Researcher: The target is an HTH domain-containing protein from Clostridium chauvoei: MTGRVLIILRILSDKKIHTLEELSYKSEIPSSTIRRYINSFKDFGVEIESTRGPYGGYILKKFYYM

The starting binder is a nanobody, numbered sequentially along its chain: QVQLVESGGGLVQAGGSLRLSCAASGRTSDIEKMGWFRQAQGKEREFVATIITISGRTYYTNSVKGRFTISRDDATNTVYLQMNSLKPEDTAIYYCAATLLYFDDDLGRLVRESYWGQGTQVTVSS

Structure prediction before any mutation:
């Protein structure tokens, strides 16, 4: 079994934009919880960029050795 | 909490091979990466190799590239270090390490923690 934070990082590892709804559906983790994870990532060398608008979402820019 | 148990160390002649194993138990679902470090007598502990759990990517220190291979078995949460073409300078205590990354609900933030095995001696004689 993969931990909840690592599941989110695995989904983002394709380096494509993912909406919060998509992340929540794929991970079975509530959207508010995912938002808390993402807000905490920058202190750990994980750079996630958020984009606004109807096609916005989250995209992984940098993760440690990925 | 993660516990790491190394095995496979020993005495080998130069040019020989050894395979180290490290079995992880406990909170293994949160392991972000696992790897090997080594410490020769009188020296600081140095990085040897690491594997990233979600991608499978591997990284090695320059002095072991082409000779050492790290791999992982997801089903058993065990990592291996295959050491070929061993040299006397590879003599050291080899430590398994695991780094966890998880969200701590009580603290309300991400936590990154490292755990270490007790080490296994590798001695390479000339």
């Amino acid at each position: 079994m993969t931990g909840r934070v690592l599941i989110i990082l695995r989904i983002l590892s394709d380096k494509k934009i993912h909406t919060l709804e998509e992340l929540s559906y794929k991970s079975e983790i509530p959207s508010s919880t995912i938002r808390r994870y993402i807000n905490s990532f920058k202190d750990f060398g994980v750079e996630i960029e958020s984009t606004r608008g109807p096609y916005g979402g989250y995209i992984l820019k940098k993760f440690y050795y990925m | 909490q993660v516990q790491l148990v190394e095995s496979g160390g020993g005495l080998v002649q130069a040019g020989g091979s050894l395979r180290l194993s490290c079995a992880a138990s406990g909170r293994t679902s949160d392991i972000e990466k696992m790897g090997w470090f080594r410490q020769a007598q009188g020296k600081e502990r140095e990085f040897v190799a690491t594997i990233i759990t979600i991608s499978g990517r591997t990284y090695y220190t320059n002095s072991v590239k082409g000779r050492f291979t790290i791999s992982r078995d997801d089903a058993t949460n065990t990592v291996y270090l295959q050491m070929n073409s061993l040299k006397p300078e590879d003599t050291a205590i080899y430590y398994c390490a695991a780094t966890l990354l998880y969200f701590d609900d009580d603290l309300g933030r991400l936590v990154r923690e490292s755990y270490w095995g007790q080490g296994t001696q590798v001695t390479v004689s000339s």

Where does it sit?

Modeller: Its CDR3 covers a helical patch including target Val5, Leu6, Tyr37, Ser40, Phe41 and Phe44. CDR2 reaches target Leu9, Arg10 and the C-terminal tail, while CDR1 meets the N-terminus. All structures and changes in binding here are predicted, not measured. Swaps are always in the nanobody, and the partners they touch belong to the target.

Researcher: What about Tyr59Arg with Leu110Ile? Tyr59 hydrogen-bonds to Tyr65's backbone, and Leu110 rests on Val5, Ser40, Phe41 and Phe44.

Modeller: The variant ranks lower. Ile110 adds Tyr37 and a backbone hydrogen bond to Ser40, but Arg59 only grazes Met66, and Leu101 loses Phe44. Those losses may outweigh the gains.

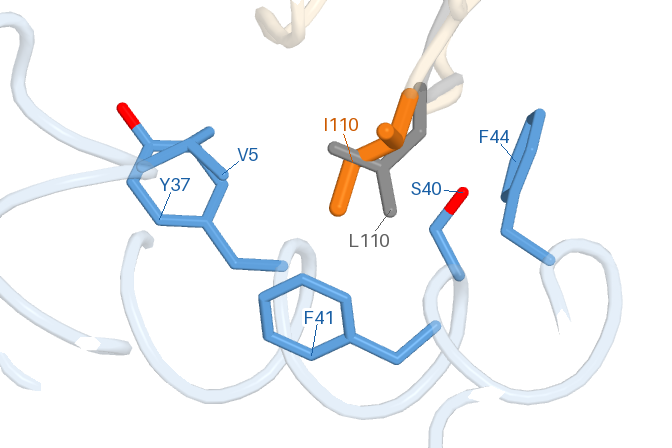
Leu110Ile beside Tyr37, Ser40 and Phe44, with the old side chain gray, the new orange and target residues blue. Each close-up shows one of several predicted models, with close polar atoms joined by dashes; the discussion ignores those that don't recur across predictions.

Researcher: And Arg112Ser? The arginine lies against Phe44 and hydrogen-bonds to its backbone.

Modeller: It ranks about level, so the start remains the current lead. Serine keeps the contact without the bond, which seems dispensable.

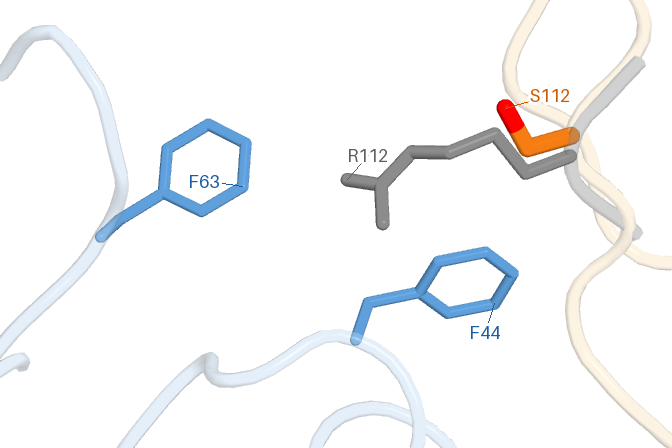
Arg112Ser near target Phe44 and Phe63.

Researcher: Arg57Phe with Phe103Leu? Arg57 brushes Tyr65 and Met66, while Phe103 covers Arg36 and Tyr37.

Modeller: That pair ranks lower. Phe57 only skims Phe63, and Leu103 loses Arg36, perhaps lacking the ring's reach, though neither swap is isolated.

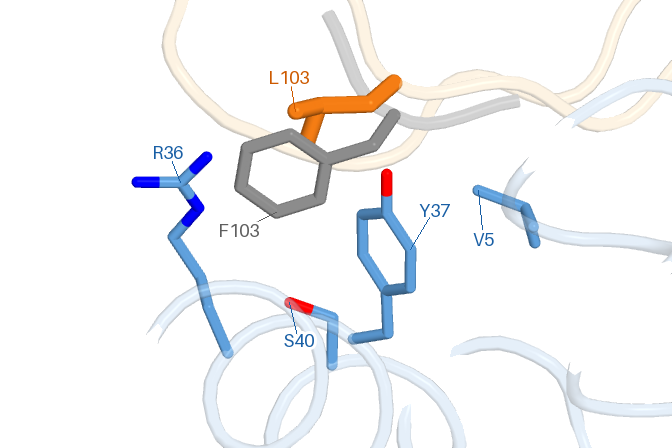
Phe103Leu near target Arg36 and Tyr37.

Researcher: Suppose Leu110Ile comes with Glu32Leu, where glutamate touches Leu6 and Phe63.

Modeller: This ranks higher and becomes the current lead. Leu32 keeps Leu6, and Ile110 again adds Tyr37 and the Ser40 bond, although Arg112 loses its hydrogen bond. Removing a charge from a hydrophobic surface plausibly helps.

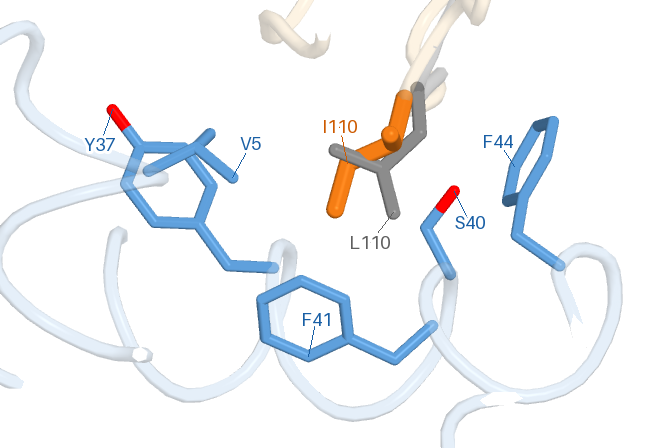
Leu110Ile among target Val5, Tyr37, Ser40 and Phe44.

Researcher: What of Ile54Val plus the reversal Ile110Leu? Ile54 sits against Leu6, Leu9 and Arg10.

Modeller: The ranking hardly moves, and neither is kept. Val54 loses Leu9, and Leu110 gives up Tyr37 and the Ser40 bond. That hints that Leu32 mattered more in the preceding gain.

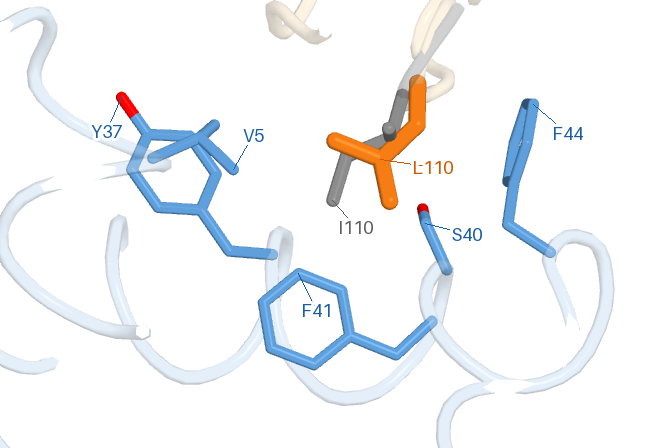
Ile110Leu beside target Tyr37, Ser40 and Phe41.

Researcher: Asp30Tyr, Ile54Glu and Arg112Thr together? Asp30 skims Gly3 and Leu6, Ile54 spans both leucines and Arg10, and Arg112 meets Phe44.

Modeller: They rank lower. Tyr30 rests on Gly3 and Thr112 keeps Phe44. Glu54 forms a salt bridge with Arg10 but leaves both leucines, probably a poor trade.

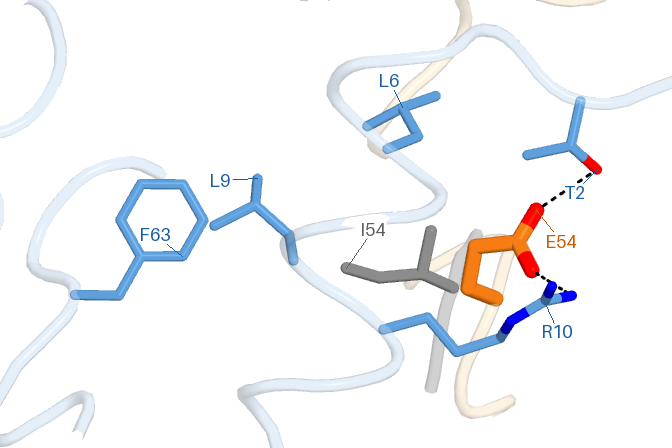
Ile54Glu near target Leu6, Leu9 and Arg10.

Researcher: How about Tyr59Trp, Leu101Ile and Ile110Leu? Tyr59 now only brushes Tyr65, Leu101 touches Val5, and Ile110 bonds to Ser40.

Modeller: It is roughly a tie, so the current lead stays. Trp59 finds no stable partner, Ile101 trades Val5 for Leu6 and Phe44, and Leu110 loses Tyr37 and the bond. These changes may offset one another.

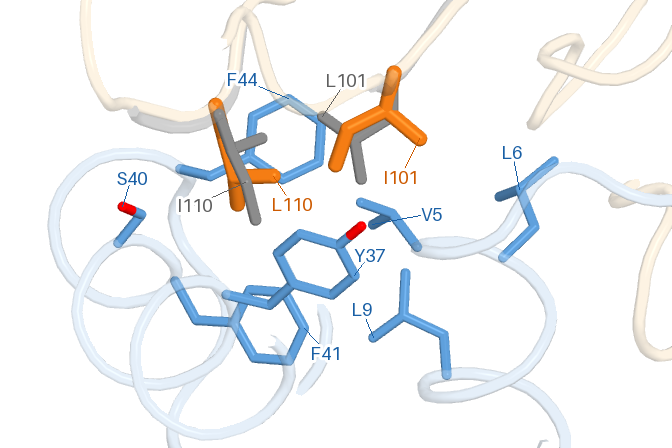
Ile110Leu and Leu101Ile around target Val5, Leu6 and Phe44.

Researcher: Ile52Arg, Tyr59Arg and Phe103Leu? Ile52 leans on Tyr65, Tyr59 grazes it, and Phe103 covers Arg36 and Tyr37.

Modeller: This ranks far lower. The nanobody cannot be placed reliably, so contacts offer no explanation. Putting a charge at hydrophobic position 52 is one suspect.

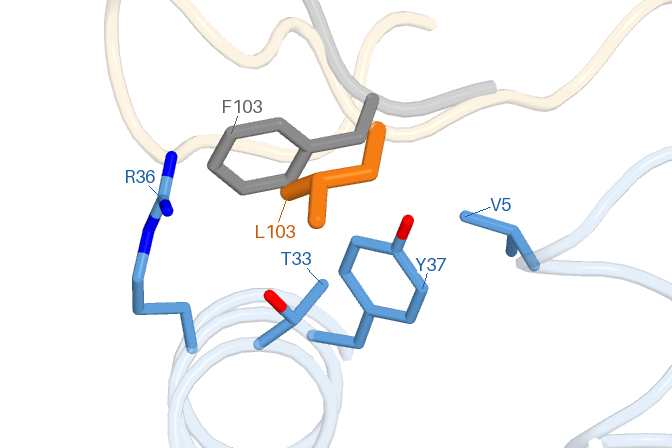
Phe103Leu, overlaid on the earlier design's pose, near target Arg36 and Tyr37.

Researcher: Take Ser29Asn, Ile52Leu and Ile110Ser. Ser29 touches Thr2 and shares a backbone hydrogen bond with Gly3, Ile52 meets Tyr65, and Ile110 covers the helical patch.

Modeller: The combination ranks lower. Asn29 adds Met1, and Leu52 shifts to Phe63 and Met66. Ser110 bonds to Ser40 and keeps Phe44 but loses Val5, Tyr37 and Phe41. That lost hydrophobic cover is the likeliest cost.

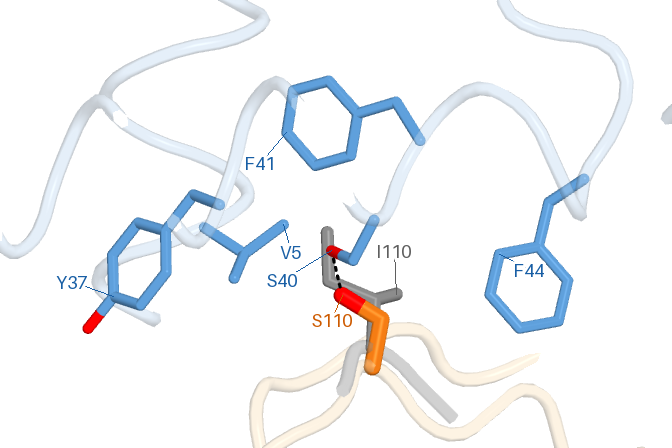
Ile110Ser among target Val5, Ser40, Phe41 and Phe44.

Researcher: Ser55Thr alone? The serine has no lasting contact.

Modeller: It ranks higher and joins the current lead. Threonine lightly touches Ser13 and Met66. Its extra methyl may improve the fit, but such faint contacts explain little.

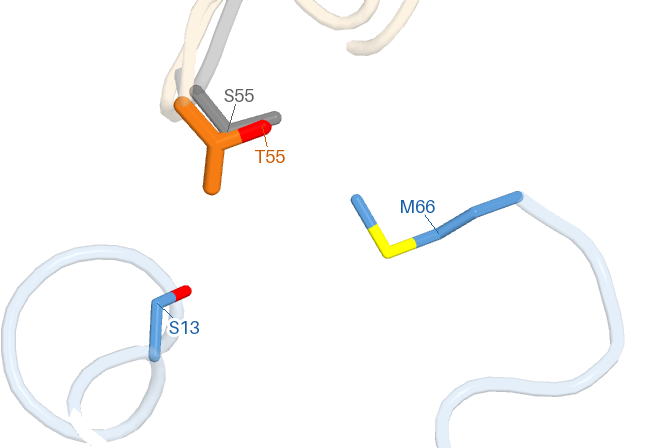
Ser55Thr near target Ser13 and Met66.

Researcher: And Tyr59Arg by itself, now that the tyrosine has no regular partner?

Modeller: The rank is essentially unchanged, and tyrosine stays. Arginine finds no partner either, which probably explains the tie.

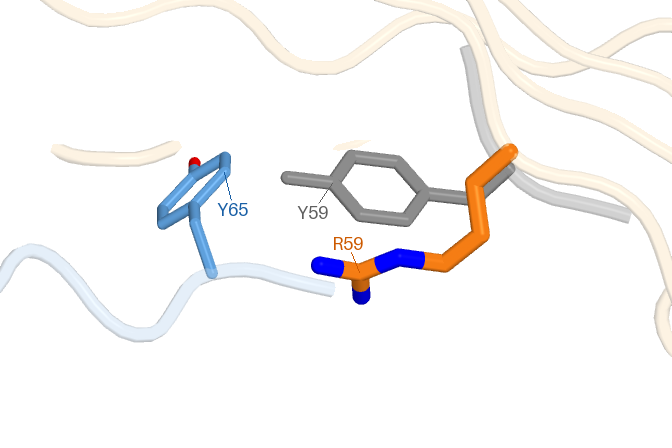
Tyr59Arg near target Tyr65.

Researcher: Ile54Val with Tyr102Glu? Ile54 still spans Leu6, Leu9 and Arg10, and Tyr102 just reaches Val5.

Modeller: That variant ranks far lower. Val54 trades Leu6 for Phe63, Glu102 still skims Val5, and Ser29 loses Thr2 and its Gly3 bond. Since valine was tolerated earlier, the new charge is the stronger suspect.

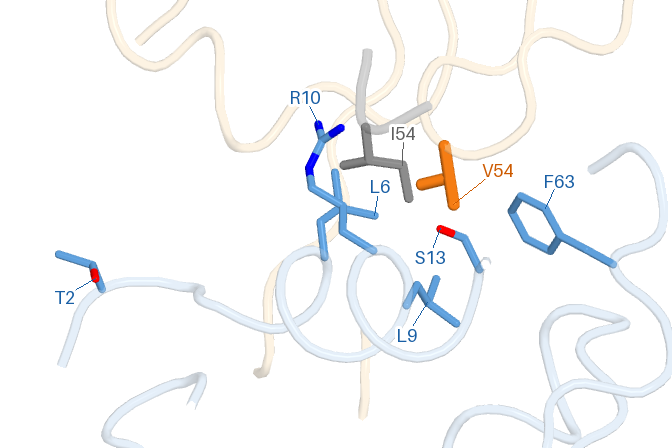
Ile54Val near target Leu6, Leu9, Arg10 and Phe63.

Researcher: What about Tyr59Arg, Thr99Val and Arg112Ser? Neither Tyr59 nor Thr99 holds a contact, while Arg112 lies on Phe44 and Tyr65.

Modeller: Together they rank higher, and all enter the current lead. Arg59 hydrogen-bonds to Met66's backbone, Val99 rests on Tyr65, and Ser112 adds a hydrogen bond to Tyr65. Ile54 gains Met66 and Leu101 gains Leu6 and Phe63, though Ile110 loses Tyr37. The swaps seem to secure the target's tail jointly.

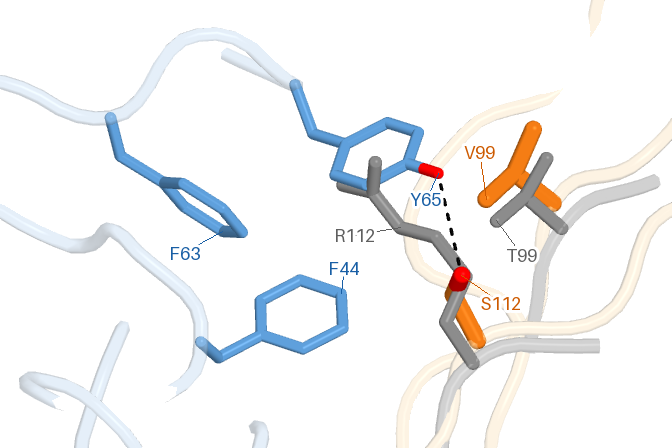
Arg112Ser and Thr99Val beside target Phe44, Phe63 and Tyr65.

Researcher: Ile54Phe? Isoleucine now touches Leu6, Leu9, Arg10 and Met66.

Modeller: Phenylalanine ranks lower. Its partners are identical, so they don't explain it; the ring may simply fit less comfortably.

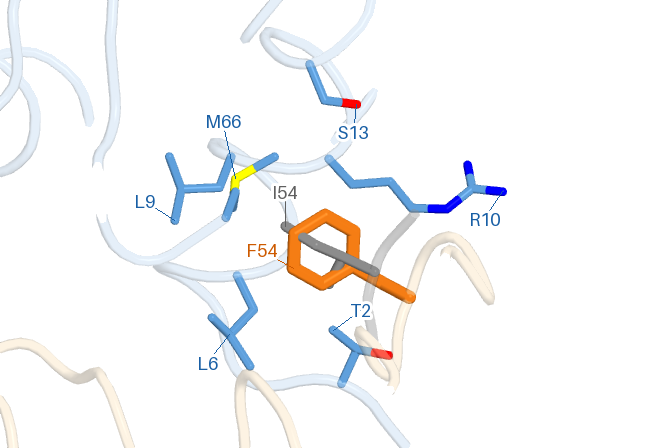
Ile54Phe among target Leu6, Leu9, Arg10 and Met66.

Researcher: Ile31Arg, where isoleucine only brushes Leu6?

Modeller: It ranks lower. Arginine brushes Leu6 too, leaving the cause unclear. Charge near that hydrophobic residue, or an altered CDR1 shape, could be responsible.

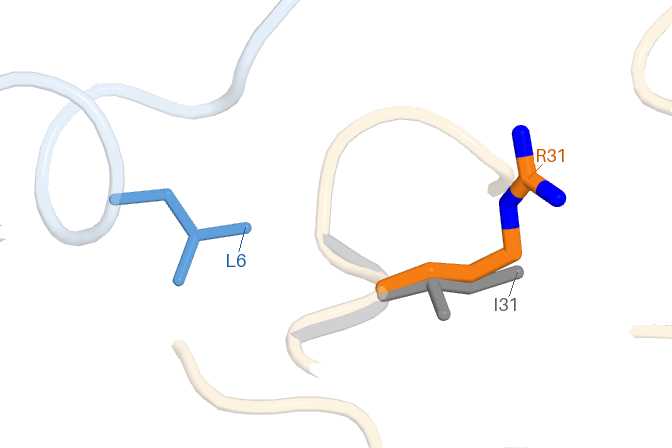
Ile31Arg near target Leu6.

Researcher: What does the reversal Ser112Arg do? Serine touches Phe44 and bonds to Tyr65.

Modeller: Restoring arginine ranks lower. It keeps both partners without the bond, while Leu32 loses Tyr65 and Met66, and Val99 loses Tyr65. Serine, neutral at the start, helps here, perhaps by leaving room for the target's tail.

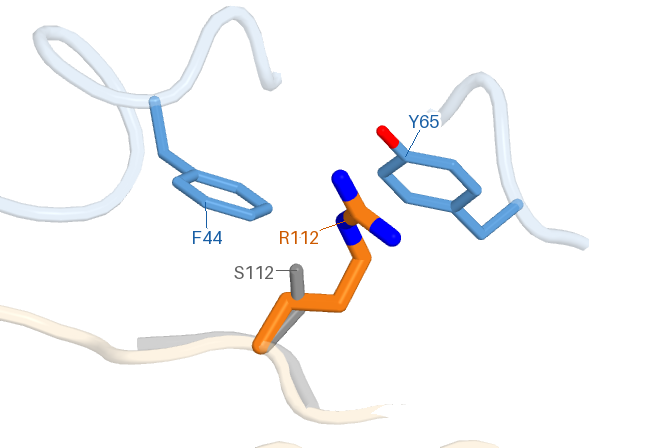
Ser112Arg beside target Phe44 and Tyr65.

Researcher: Arg57Phe with Ile110Val? Arg57 grazes Met66, and Ile110 covers Val5, Ser40, Phe41 and Phe44.

Modeller: The pair ranks lower. Val110 keeps those contacts, but Phe57 holds none. Elsewhere, Ile54 loses Met66, Leu101 loses Phe63 and Phe103 loses Ser40, suggesting a wider loosening that either swap could cause.

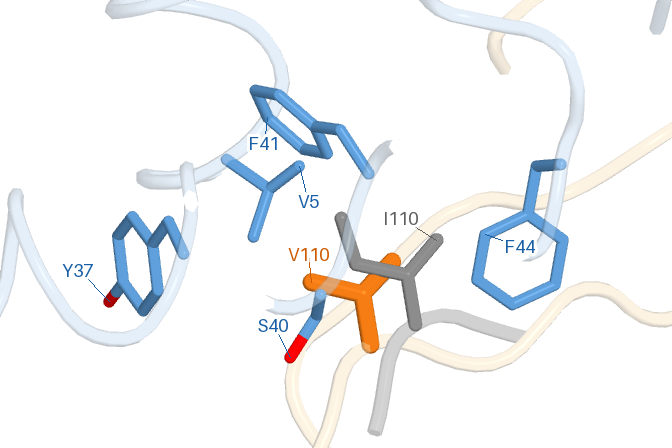
Ile110Val among target Val5, Ser40, Phe41 and Phe44.

Researcher: Leu101Ile alone? Leucine now reaches Val5, Leu6, Phe44 and Phe63.

Modeller: The isomer ranks lower. It gains Tyr65 but loses Val5 and Leu6. Branching nearer the backbone appears to suit this arrangement less well, although an earlier combination tolerated it.

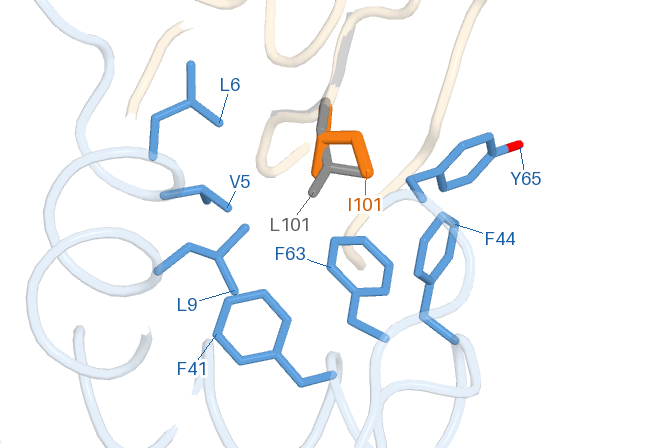
Leu101Ile among target Val5, Leu6, Phe44, Phe63 and Tyr65.

Researcher: And Thr55Ser, Ile110Leu and Ser112Arg? Thr55 skims Ser13 and Met66, Ile110 bonds to Ser40, and Ser112 to Tyr65.

Modeller: These reversals rank lower. Ser55 loses its light contacts and Leu110 the Ser40 bond, though Arg112 does bond to Tyr65 this time. Leu32 loses Met66, and Leu101 loses Leu6 and Phe63, so looser packing may matter more than the Tyr65 bond.

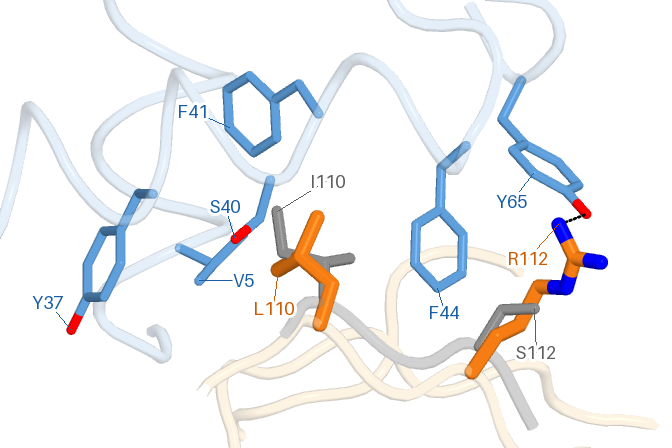
Ile110Leu and Ser112Arg near target Ser40, Phe44 and Tyr65.

Researcher: Which design is best overall?

Modeller: The one carrying Glu32Leu, Ser55Thr, Tyr59Arg, Thr99Val, Leu110Ile and Arg112Ser. It ranks far higher than the start, with a confidently predicted interface: QVQLVESGGGLVQAGGSLRLSCAASGRTSDILKMGWFRQAQGKEREFVATIITITGRTRYTNSVKGRFTISRDDATNTVYLQMNSLKPEDTAIYYCAAVLLYFDDDLGRIVSESYWGQGTQVTVSS

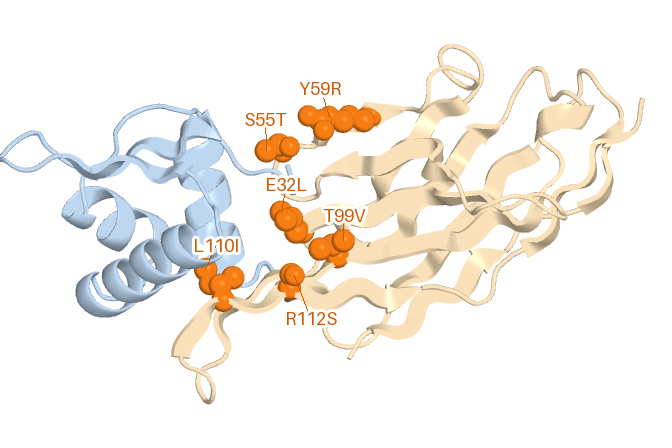
The final complex, with the target pale blue, the binder pale orange and side chains changed from the start as orange spheres.

Researcher: So what does this target want from a binder?

Modeller: The predictions favor well-fitted aliphatic side chains on its hydrophobic face: binder Leu32 and Ile54 around target Leu6, and binder Leu101 and Ile110 across target Val5 and Phe44. Binder Phe103 covers target Tyr37, and threonine is preferred to serine at position 55.

They also favor holding both ends of the target. Binder Ser29 makes a backbone bond to target Gly3, while Ile52, Arg59, Val99 and a small Ser112 gather around target Tyr65 and Met66. Arg59 and Ser112 were each neutral when first introduced alone, so context matters.

In the final setting, the predictions disfavor phenylalanine at 54, isoleucine at 101 and arginine at 31 or 112. Less certainly, because the swaps came in groups, they argue against charge at 52, 54 or 102, phenylalanine at 57, leucine at 103 and serine at 110. A new salt bridge or hydrogen bond does not appear to repay lost hydrophobic contact.